Substitutions at a nanobody's interface with a thioredoxin-like protein from Clostridium

The target is a thiol-disulfide isomerase and thioredoxin protein from Clostridium, and its sequence may be one domain of the full protein. The binder is a nanobody, a single antibody domain that reaches its target mainly through three loops, CDR1, CDR2 and CDR3. Both chains are numbered sequentially along the sequences shown here.

Target sequence: MVKLNSLQEIEEYIKSNDISFLYFGNETCGVCTALLPKIIEILKRYPNIKMAYIEIDDVKLAMERYSIFTIPVILLYVEGKETIREARFISVNDVEEKLKRISTIYK

Starting nanobody sequence: DVQLVESGGGLVQPGGSLRLSCAASESLSPIYFMAWYRQGPGEQRELVAVISSRGDTDYADSVKGRFTISRDNAKNMVYLLMSNLRPEDTAVYYCNRYDREPWGQGTQVTVSS

This is the structural model for those sequences.
Amino acid sequence: MVKLNSLQEIEEYIKSNDISFLYFGNETCGVCTALLPKIIEILKRYPNIKMAYIEIDDVKLAMERYSIFTIPVILLYVEGKETIREARFISVNDVEEKLKRISTIYK
Amino acid sequence: DVQLVESGGGLVQPGGSLRLSCAASESLSPIYFMAWYRQGPGEQRELVAVISSRGDTDYADSVKGRFTISRDNAKNMVYLLMSNLRPEDTAVYYCNRYDREPWGQGTQVTVSS
Repeated sequence: MVKLNSLQEIEEYIKSNDISFLYFGNETCGVCTALLPKIIEILKRYPNIKMAYIEIDDVKLAMERYSIFTIPVILLYVEGKETIREARFISVNDVEEKLKRISTIYK
Repeated sequence: DVQLVESGGGLVQPGGSLRLSCAASESLSPIYFMAWYRQGPGEQRELVAVISSRGDTDYADSVKGRFTISRDNAKNMVYLLMSNLRPEDTAVYYCNRYDREPWGQGTQVTVSS
């Protein structure tokens, strides 16, 4: 799992991958640490979707840049365009359904 | 936030056709997926059709072969061409940027015998 440590690394990751899955959280957030392993398992089934983790306290400027007001937040980009945004009460099943549809449509 | 205004709904007989329109307040260019959803009486909102910025589409099984989604980024419009309509297609139809707030008011489609 790739960890991104700056706005520049985040922007380059989005630019260099067709589909980027960004997980924003921190290690002291119980919801974040409980959800993350489930997300990692899902993404094993979608190798064309490139996952990265951002520790938000290490990249505080990302809060304004990506409009992150709570954690965890999932952002997914397709060809540099924000396509999925999940926050607050994130449903693992809803996330996977959206990923499956993207993989079906995007070759 | 992008404001979306749906139109083109109405009363139609089974087997009929309608074209729904969705006008966006801002450019669609930065939006990868645009979608149509519908919500029948007492039901949850369900995805009907989705179109990517490249024009790739996917449809709910219940509407495949009868509905066609399209988008016109130059006019900031999304369309849903509905043909061979059935009573079970009766719903409020919503245009959306792939299950994101805010939702518009929707447009009512009623298919009655």

Every structure here is modelled, and every verdict on binding comes from a computed interface score, not from a laboratory measurement.

The site on the target combines a helix, carrying Glu97, Lys98, Arg101, Ile102 and Ile105, with strand residues Val78 and Lys81 to Arg85. Glu79, Tyr106 and Lys107 lie in loops beside them. It therefore offers greasy patches around the isoleucines, with charges of both signs close by.

In the starting model, the nanobody's CDR1 places Tyr32 against target Val78, Lys81 and Tyr106, and Phe33 against target Thr83, Ile102 and Ile105. In CDR2, Val50 and Asp58 touch target Ile105, while Arg54 forms a salt bridge with target Glu79. In CDR3, Tyr98 lies against target Lys98 and Arg101, Asp99 pairs with target Lys98, and Arg100 pairs with target Glu82. Framework residue Leu47 also rests on target Arg101. Each round changes the best design so far, called the baseline, and a variant replaces it only by scoring above it.

What does the nanobody gain or lose from Pro30→Ala, in CDR1? Very little: the variant scores level with the baseline, which stays in place. Pro30 only grazes target Lys81, and Ala30 does the same. Elsewhere, the nanobody's Arg100 no longer rests against target Arg85, but its predicted affinity hardly shifts. Swapping one small nonpolar residue for another probably matters little at so light a contact.

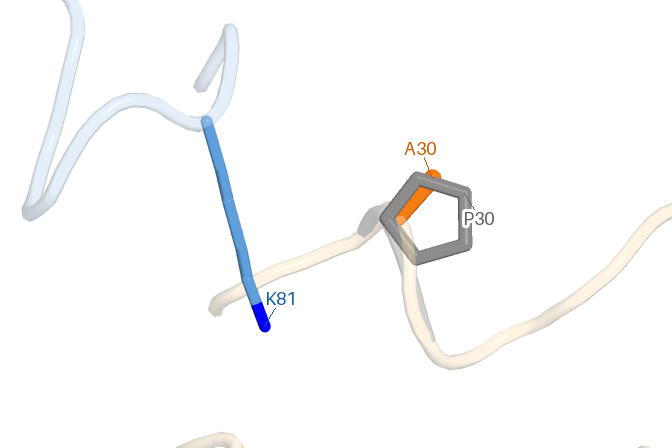
Close-up of Pro30→Ala with target Lys81; the old side chain is gray, the new one orange and the target blue. Here and below, any dashes link polar atoms that lie close in one sampled model; the description keeps to bonds found in a majority of the models.

Can CDR3 do without a positive charge at position 100, as in Arg100→Asn? Predicted affinity decreases, so the baseline keeps its arginine. That arginine forms a salt bridge with target Glu82 and lies along target Arg85, despite the like charges. The model gives no reliable placement for Asn100. Asparagine is polar but uncharged, so the likely cost is the lost pairing with Glu82.

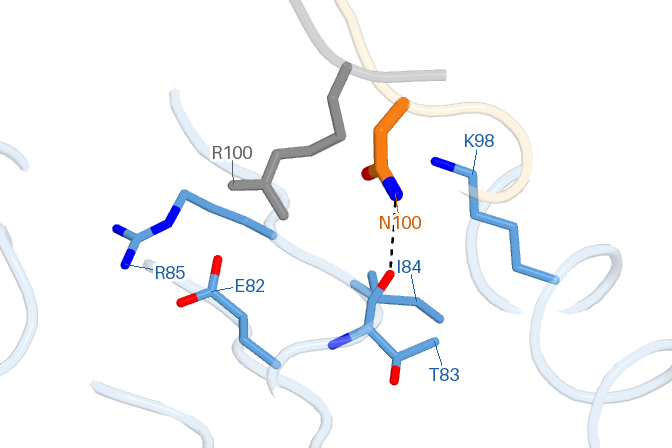
Close-up of Arg100→Asn with target Glu82, Thr83, Ile84, Arg85 and Lys98.

How does the interface respond to a long, charged side chain at position 57 of CDR2, through Thr57→Arg? The substitution is predicted to be tolerated, with no real change in score, and the baseline stands. Neither Thr57 nor Arg57 makes a lasting contact with the target. The nanobody's Arg100 again loses its contact with target Arg85, without a visible penalty. The position probably faces away from the interface enough to accept either residue.

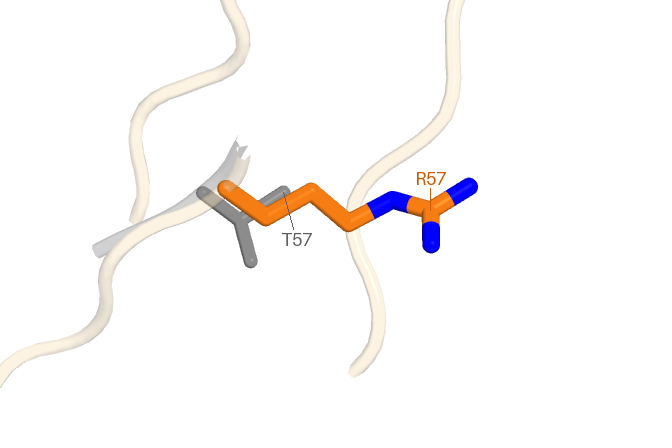
Close-up of Thr57→Arg, where no target residue is close enough to be drawn.

Ser29, in CDR1, holds target Lys81 through a hydrogen bond from its own backbone. What follows from Ser29→Phe? The variant scores below the baseline and is set aside. Any residue has a backbone, so phenylalanine could in principle keep that bond, but its modelled position is too uncertain to tell. A plausible reason for the loss is bulk: a large aromatic ring replaces a very small side chain.

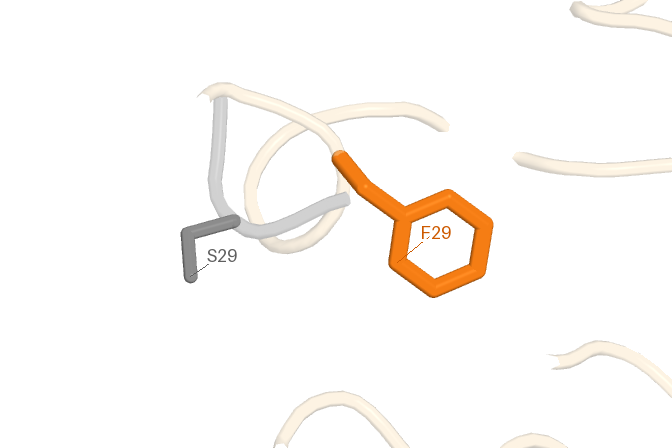
Close-up of Ser29→Phe, with the variant laid onto the earlier design's pose and no target residue close enough to be drawn.

Would an aromatic ring serve CDR2 better than an acid at position 56, as in Asp56→Tyr? By the score it is inferior, and the baseline keeps Asp56. The aspartate makes only a faint contact with target Ile105, so there is little obvious contact to lose. Tyr56 has no trustworthy placement in the model. Its much greater size may disturb the fit, though the contacts cannot confirm this.

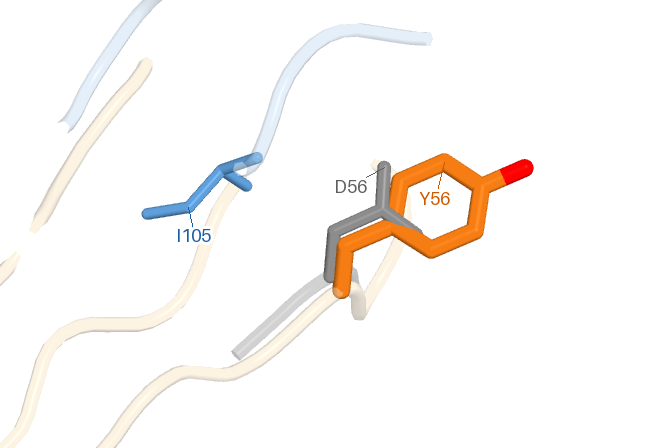
Close-up of Asp56→Tyr with target Ile105.

Is the ring of Tyr98, in CDR3, needed, or will a polar chain do, as in Tyr98→Gln? The substitution is predicted to be damaging, and the tyrosine remains. Tyr98 lies against target Lys98 and Arg101, whereas Gln98 cannot be placed with confidence. Glutamine can form hydrogen bonds but has no aromatic face, which probably makes it a weaker partner for these long, positively charged side chains.

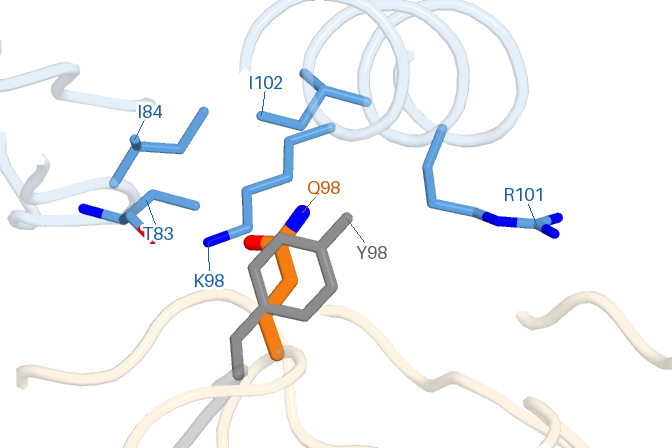
Close-up of Tyr98→Gln with target Thr83, Ile84, Lys98, Arg101 and Ile102.

What does a negative charge do at position 33 of CDR1, in Phe33→Asp? Predicted affinity decreases, and the baseline is unchanged. Phe33 fills a mostly greasy area formed by target Thr83, Ile102 and Ile105. No dependable pose emerges for Asp33. The likely reason is polarity: a charged group is a poor substitute for a ring against isoleucines.

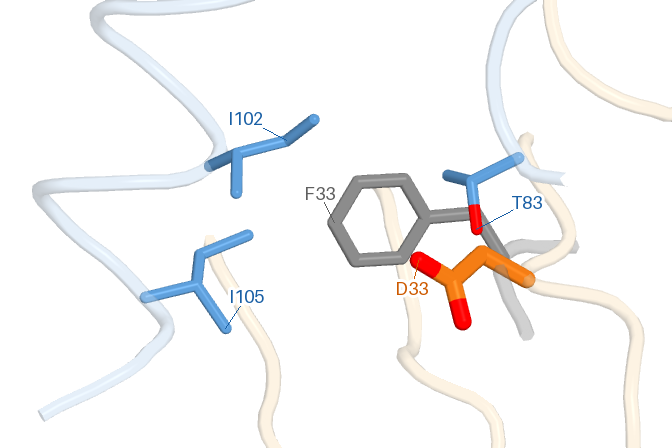
Close-up of Phe33→Asp, with the variant laid onto the earlier design's pose, and target Thr83, Ile102 and Ile105.

Val50, in CDR2, sits against target Ile105. Does Val50→Ile, which adds a little nonpolar bulk, alter the result? The variant scores above the baseline and becomes the new one. Ile50 keeps the contact with target Ile105 and also reaches target Arg101, while the nanobody's Tyr98 gains a contact with target Ile84. The added contacts may explain the gain, although this comparison covers only valine and isoleucine.

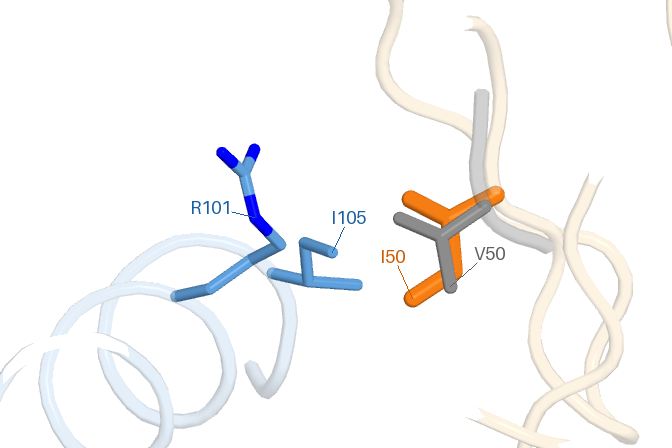
Close-up of Val50→Ile with target Arg101 and Ile105.

On this baseline with Ile50, can a greasy residue replace the acid at position 99 of CDR3, as in Asp99→Leu? It cannot, according to the prediction: the score falls far below the baseline, which is retained. Asp99 packs against target Lys98 and forms a salt bridge with it. Leu99 has no confident placement. Leucine carries no charge to answer the lysine, and this is the likeliest source of the large loss.

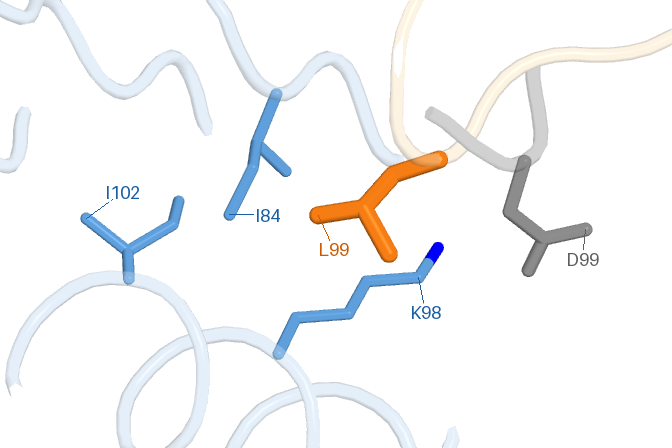
Close-up of Asp99→Leu with target Ile84, Lys98 and Ile102.

If a charge is unwelcome at position 33, is a neutral polar residue any easier to accept, as in Phe33→Asn? This variant also ranks far below the baseline, and Phe33 stays. The phenylalanine still covers target Thr83, Ile102 and Ile105, and Asn33 cannot be placed reliably. Asparagine and aspartate are both small and polar, so the shared loss of a greasy ring is a reasonable explanation.

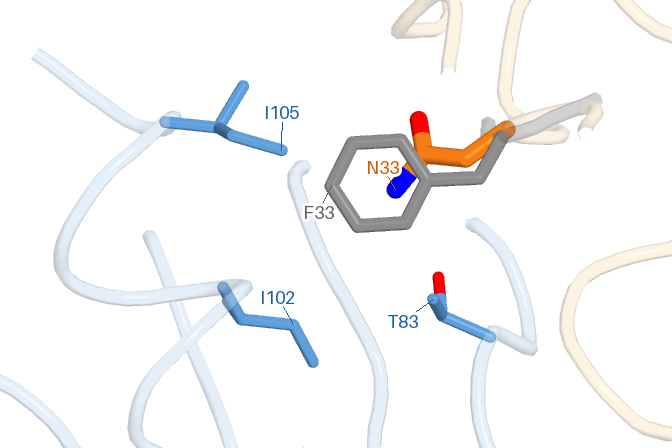
Close-up of Phe33→Asn, with the variant laid onto the earlier design's pose, and target Thr83, Ile102 and Ile105.

Does any positive charge suffice at position 100, or does the residue carrying it matter? Arg100→Lys puts this to the test, and it is predicted to be strongly damaging, so the baseline holds. Arg100 pairs with target Glu82 and packs along target Arg85, while the model is unsure where Lys100 goes. Since lysine keeps the charge, charge alone seems not to be enough. Arginine's broader charged group may be part of what the site requires.

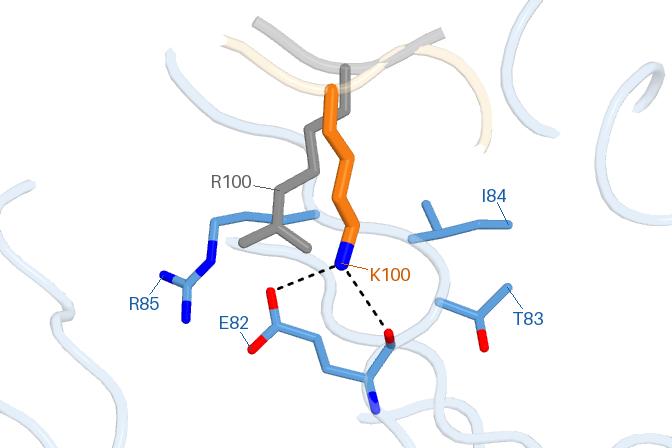
Close-up of Arg100→Lys with target Glu82, Thr83, Ile84 and Arg85.

Arg54, in CDR2, forms a salt bridge with target Glu79 and now also packs on target Tyr106. Can a long but uncharged side chain stand in, as in Arg54→Met? The variant scores below the baseline and is not kept. Met54 has no clear position in the model. Methionine has length and can make greasy contacts, but it cannot pair with the glutamate, which probably accounts for the loss.

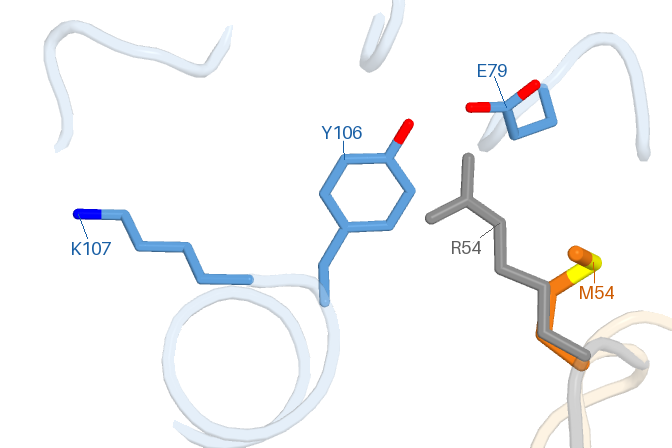
Close-up of Arg54→Met with target Glu79, Tyr106 and Lys107.

What remains if the side chain at position 50 is removed altogether, by Ile50→Gly? Predicted affinity increases by a large margin, and the glycine variant becomes the baseline. Gly50 itself only brushes target Ile105, and the contact with target Arg101 is gone from this position. Around it, though, the nanobody's Tyr32 gains target Ile102, Phe33 gains target Arg101, and Tyr98 forms a hydrogen bond with target Arg101. Some contacts disappear, namely Phe33 with target Thr83 and Asp58 with target Ile105. One inference is that the smallest residue leaves room for its neighbors to settle better, which matters more than its own contact.

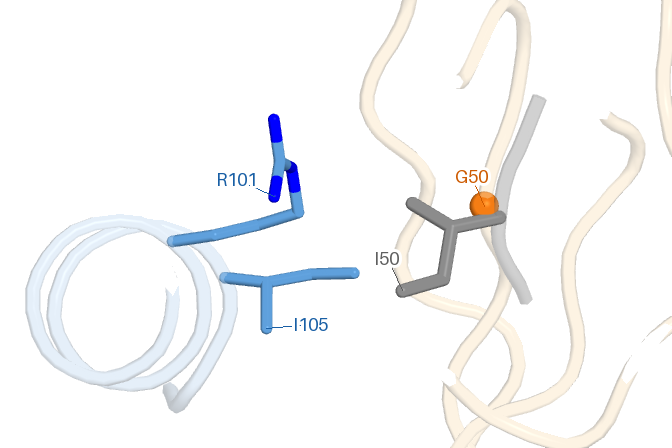
Close-up of Ile50→Gly with target Arg101 and Ile105.

With Gly50 in place, Asp56 touches target Ile105 and Lys107. Is its negative charge important, or will Asp56→Asn do as well? The two are about equal by the score, so the baseline does not move. Asn56 stays on target Ile105 and its side chain forms a hydrogen bond with that residue's backbone, while the nanobody's Ser52 also comes to touch Ile105. The contact with target Lys107 is lost. Asparagine is nearly the same size as aspartate, which may be why it is accepted.

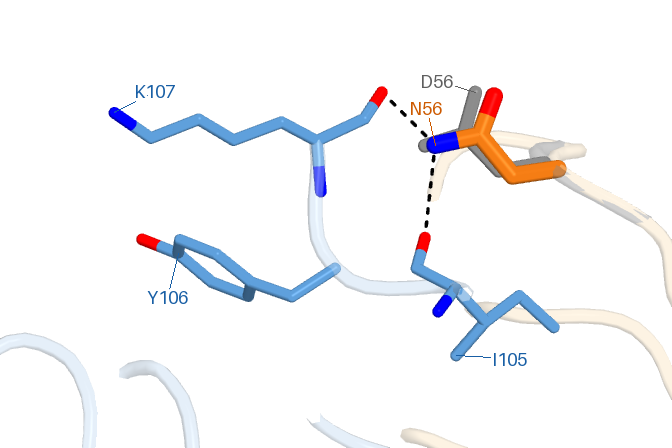
Close-up of Asp56→Asn with target Ile105, Tyr106 and Lys107.

How much rests on the whole side chain of Arg100, as probed by Arg100→Gly? A great deal, on this prediction: the variant ranks far below the baseline and is discarded. Before the change, Arg100 pairs with target Glu82 even with target Arg85 close by. Glycine has no side chain with which to do so, and the model offers no confident pose for it. The missing charged group is the simplest explanation.

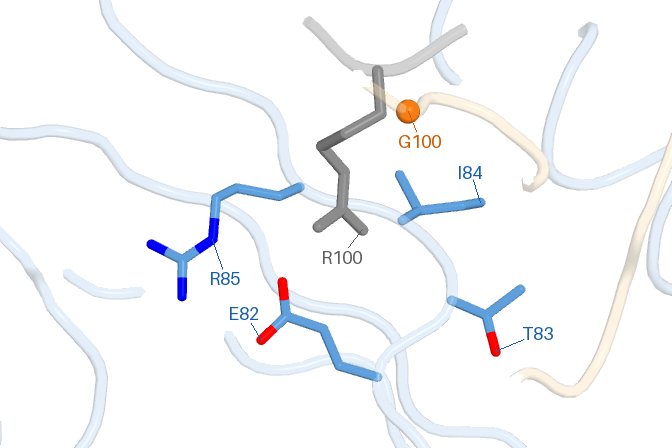
Close-up of Arg100→Gly with target Glu82, Thr83, Ile84 and Arg85.

Position 30 of CDR1 lies at the edge of target Lys81. Does an acid there, through Pro30→Asp, change anything? It is predicted to be advantageous, and the variant takes over as the baseline. The contacts do not explain why, since Asp30 grazes target Lys81 just as Pro30 does and no salt bridge appears. A negative charge near a lysine may help from a distance, but that is only an inference.

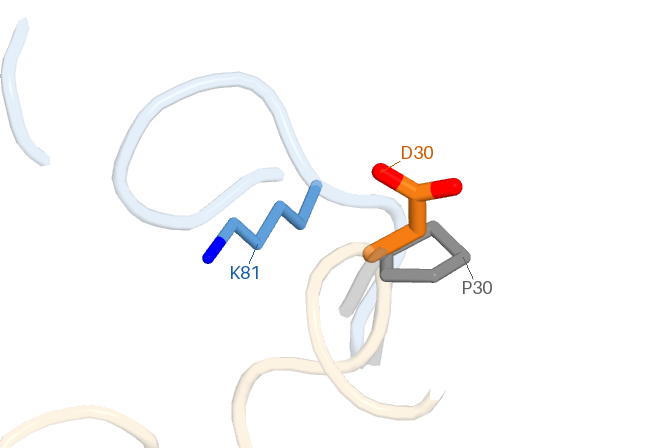
Close-up of Pro30→Asp with target Lys81.

The baseline now carries Gly50 and Asp30. Does it make Asp99→Leu any easier to accept? The variant is again far inferior by the score, and Asp99 stays. As before, the aspartate packs on target Lys98 and forms a salt bridge with it, and Leu99 finds no dependable position. The same loss of charge pairing is the likely reason, and the changes elsewhere do not make up for it.

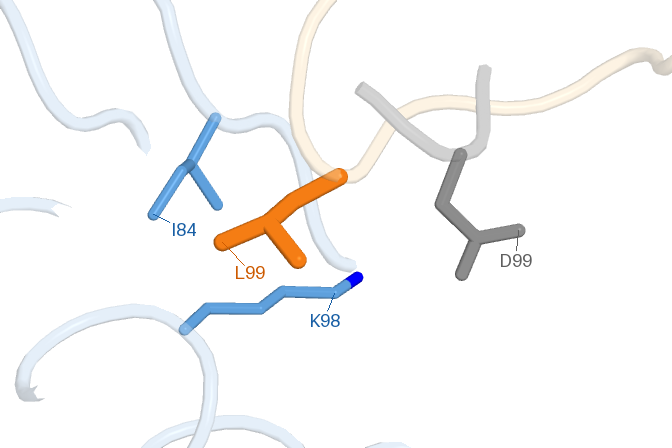
Close-up of Asp99→Leu with target Ile84 and Lys98.

The best design overall is therefore the baseline with Pro30→Asp + Val50→Gly, the glycine having been reached by way of isoleucine. It scores far above the starting nanobody, and its modelled interface is confident, though real binding remains unknown.

Final nanobody sequence: DVQLVESGGGLVQPGGSLRLSCAASESLSDIYFMAWYRQGPGEQRELVAGISSRGDTDYADSVKGRFTISRDNAKNMVYLLMSNLRPEDTAVYYCNRYDREPWGQGTQVTVSS

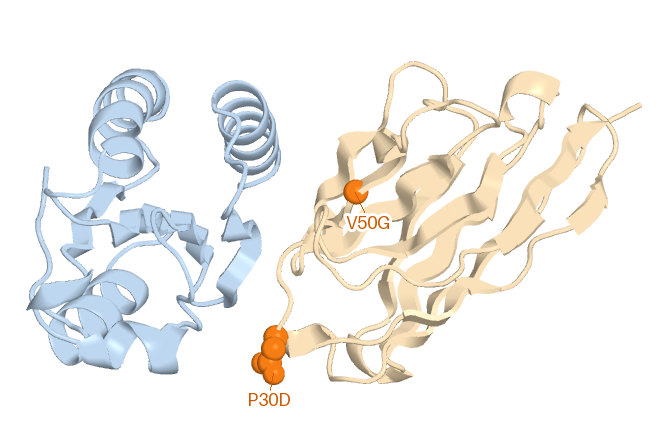
The whole final complex, with the target pale blue, the binder pale orange and the side chains that differ from the start shown as orange spheres.

What, then, does this target want from a binder? The predictions favor charges matched to partners. Position 99 favors an acid facing target Lys98, with leucine the only alternative tried. Position 100 favors arginine specifically, facing target Glu82, because asparagine, lysine and glycine all score lower. Position 54 favors arginine facing target Glu79, judged against methionine alone.

The predictions also favor aromatic rings where the target is greasy or presents long side chains. Phe33 suits target Ile102 and Ile105, and both polar replacements lose. Tyr98 suits target Ile84, Lys98, Arg101 and Ile102, and glutamine falls short. Tyr32 and Leu47 make contacts in the final model too, but no round tests them.

Small residues have their place as well. Position 50 favors glycine over isoleucine, and isoleucine over valine, so the trend does not simply follow size. Ser29 is preferred to phenylalanine, and position 56 accepts aspartate or asparagine but not tyrosine. At position 30 an acid is favored, for reasons the contacts leave open, while position 57 appears indifferent to the one change tried. The things to avoid are uncharged residues at the salt bridges, polar ones in place of Phe33, and bulky aromatics at positions 29 and 56.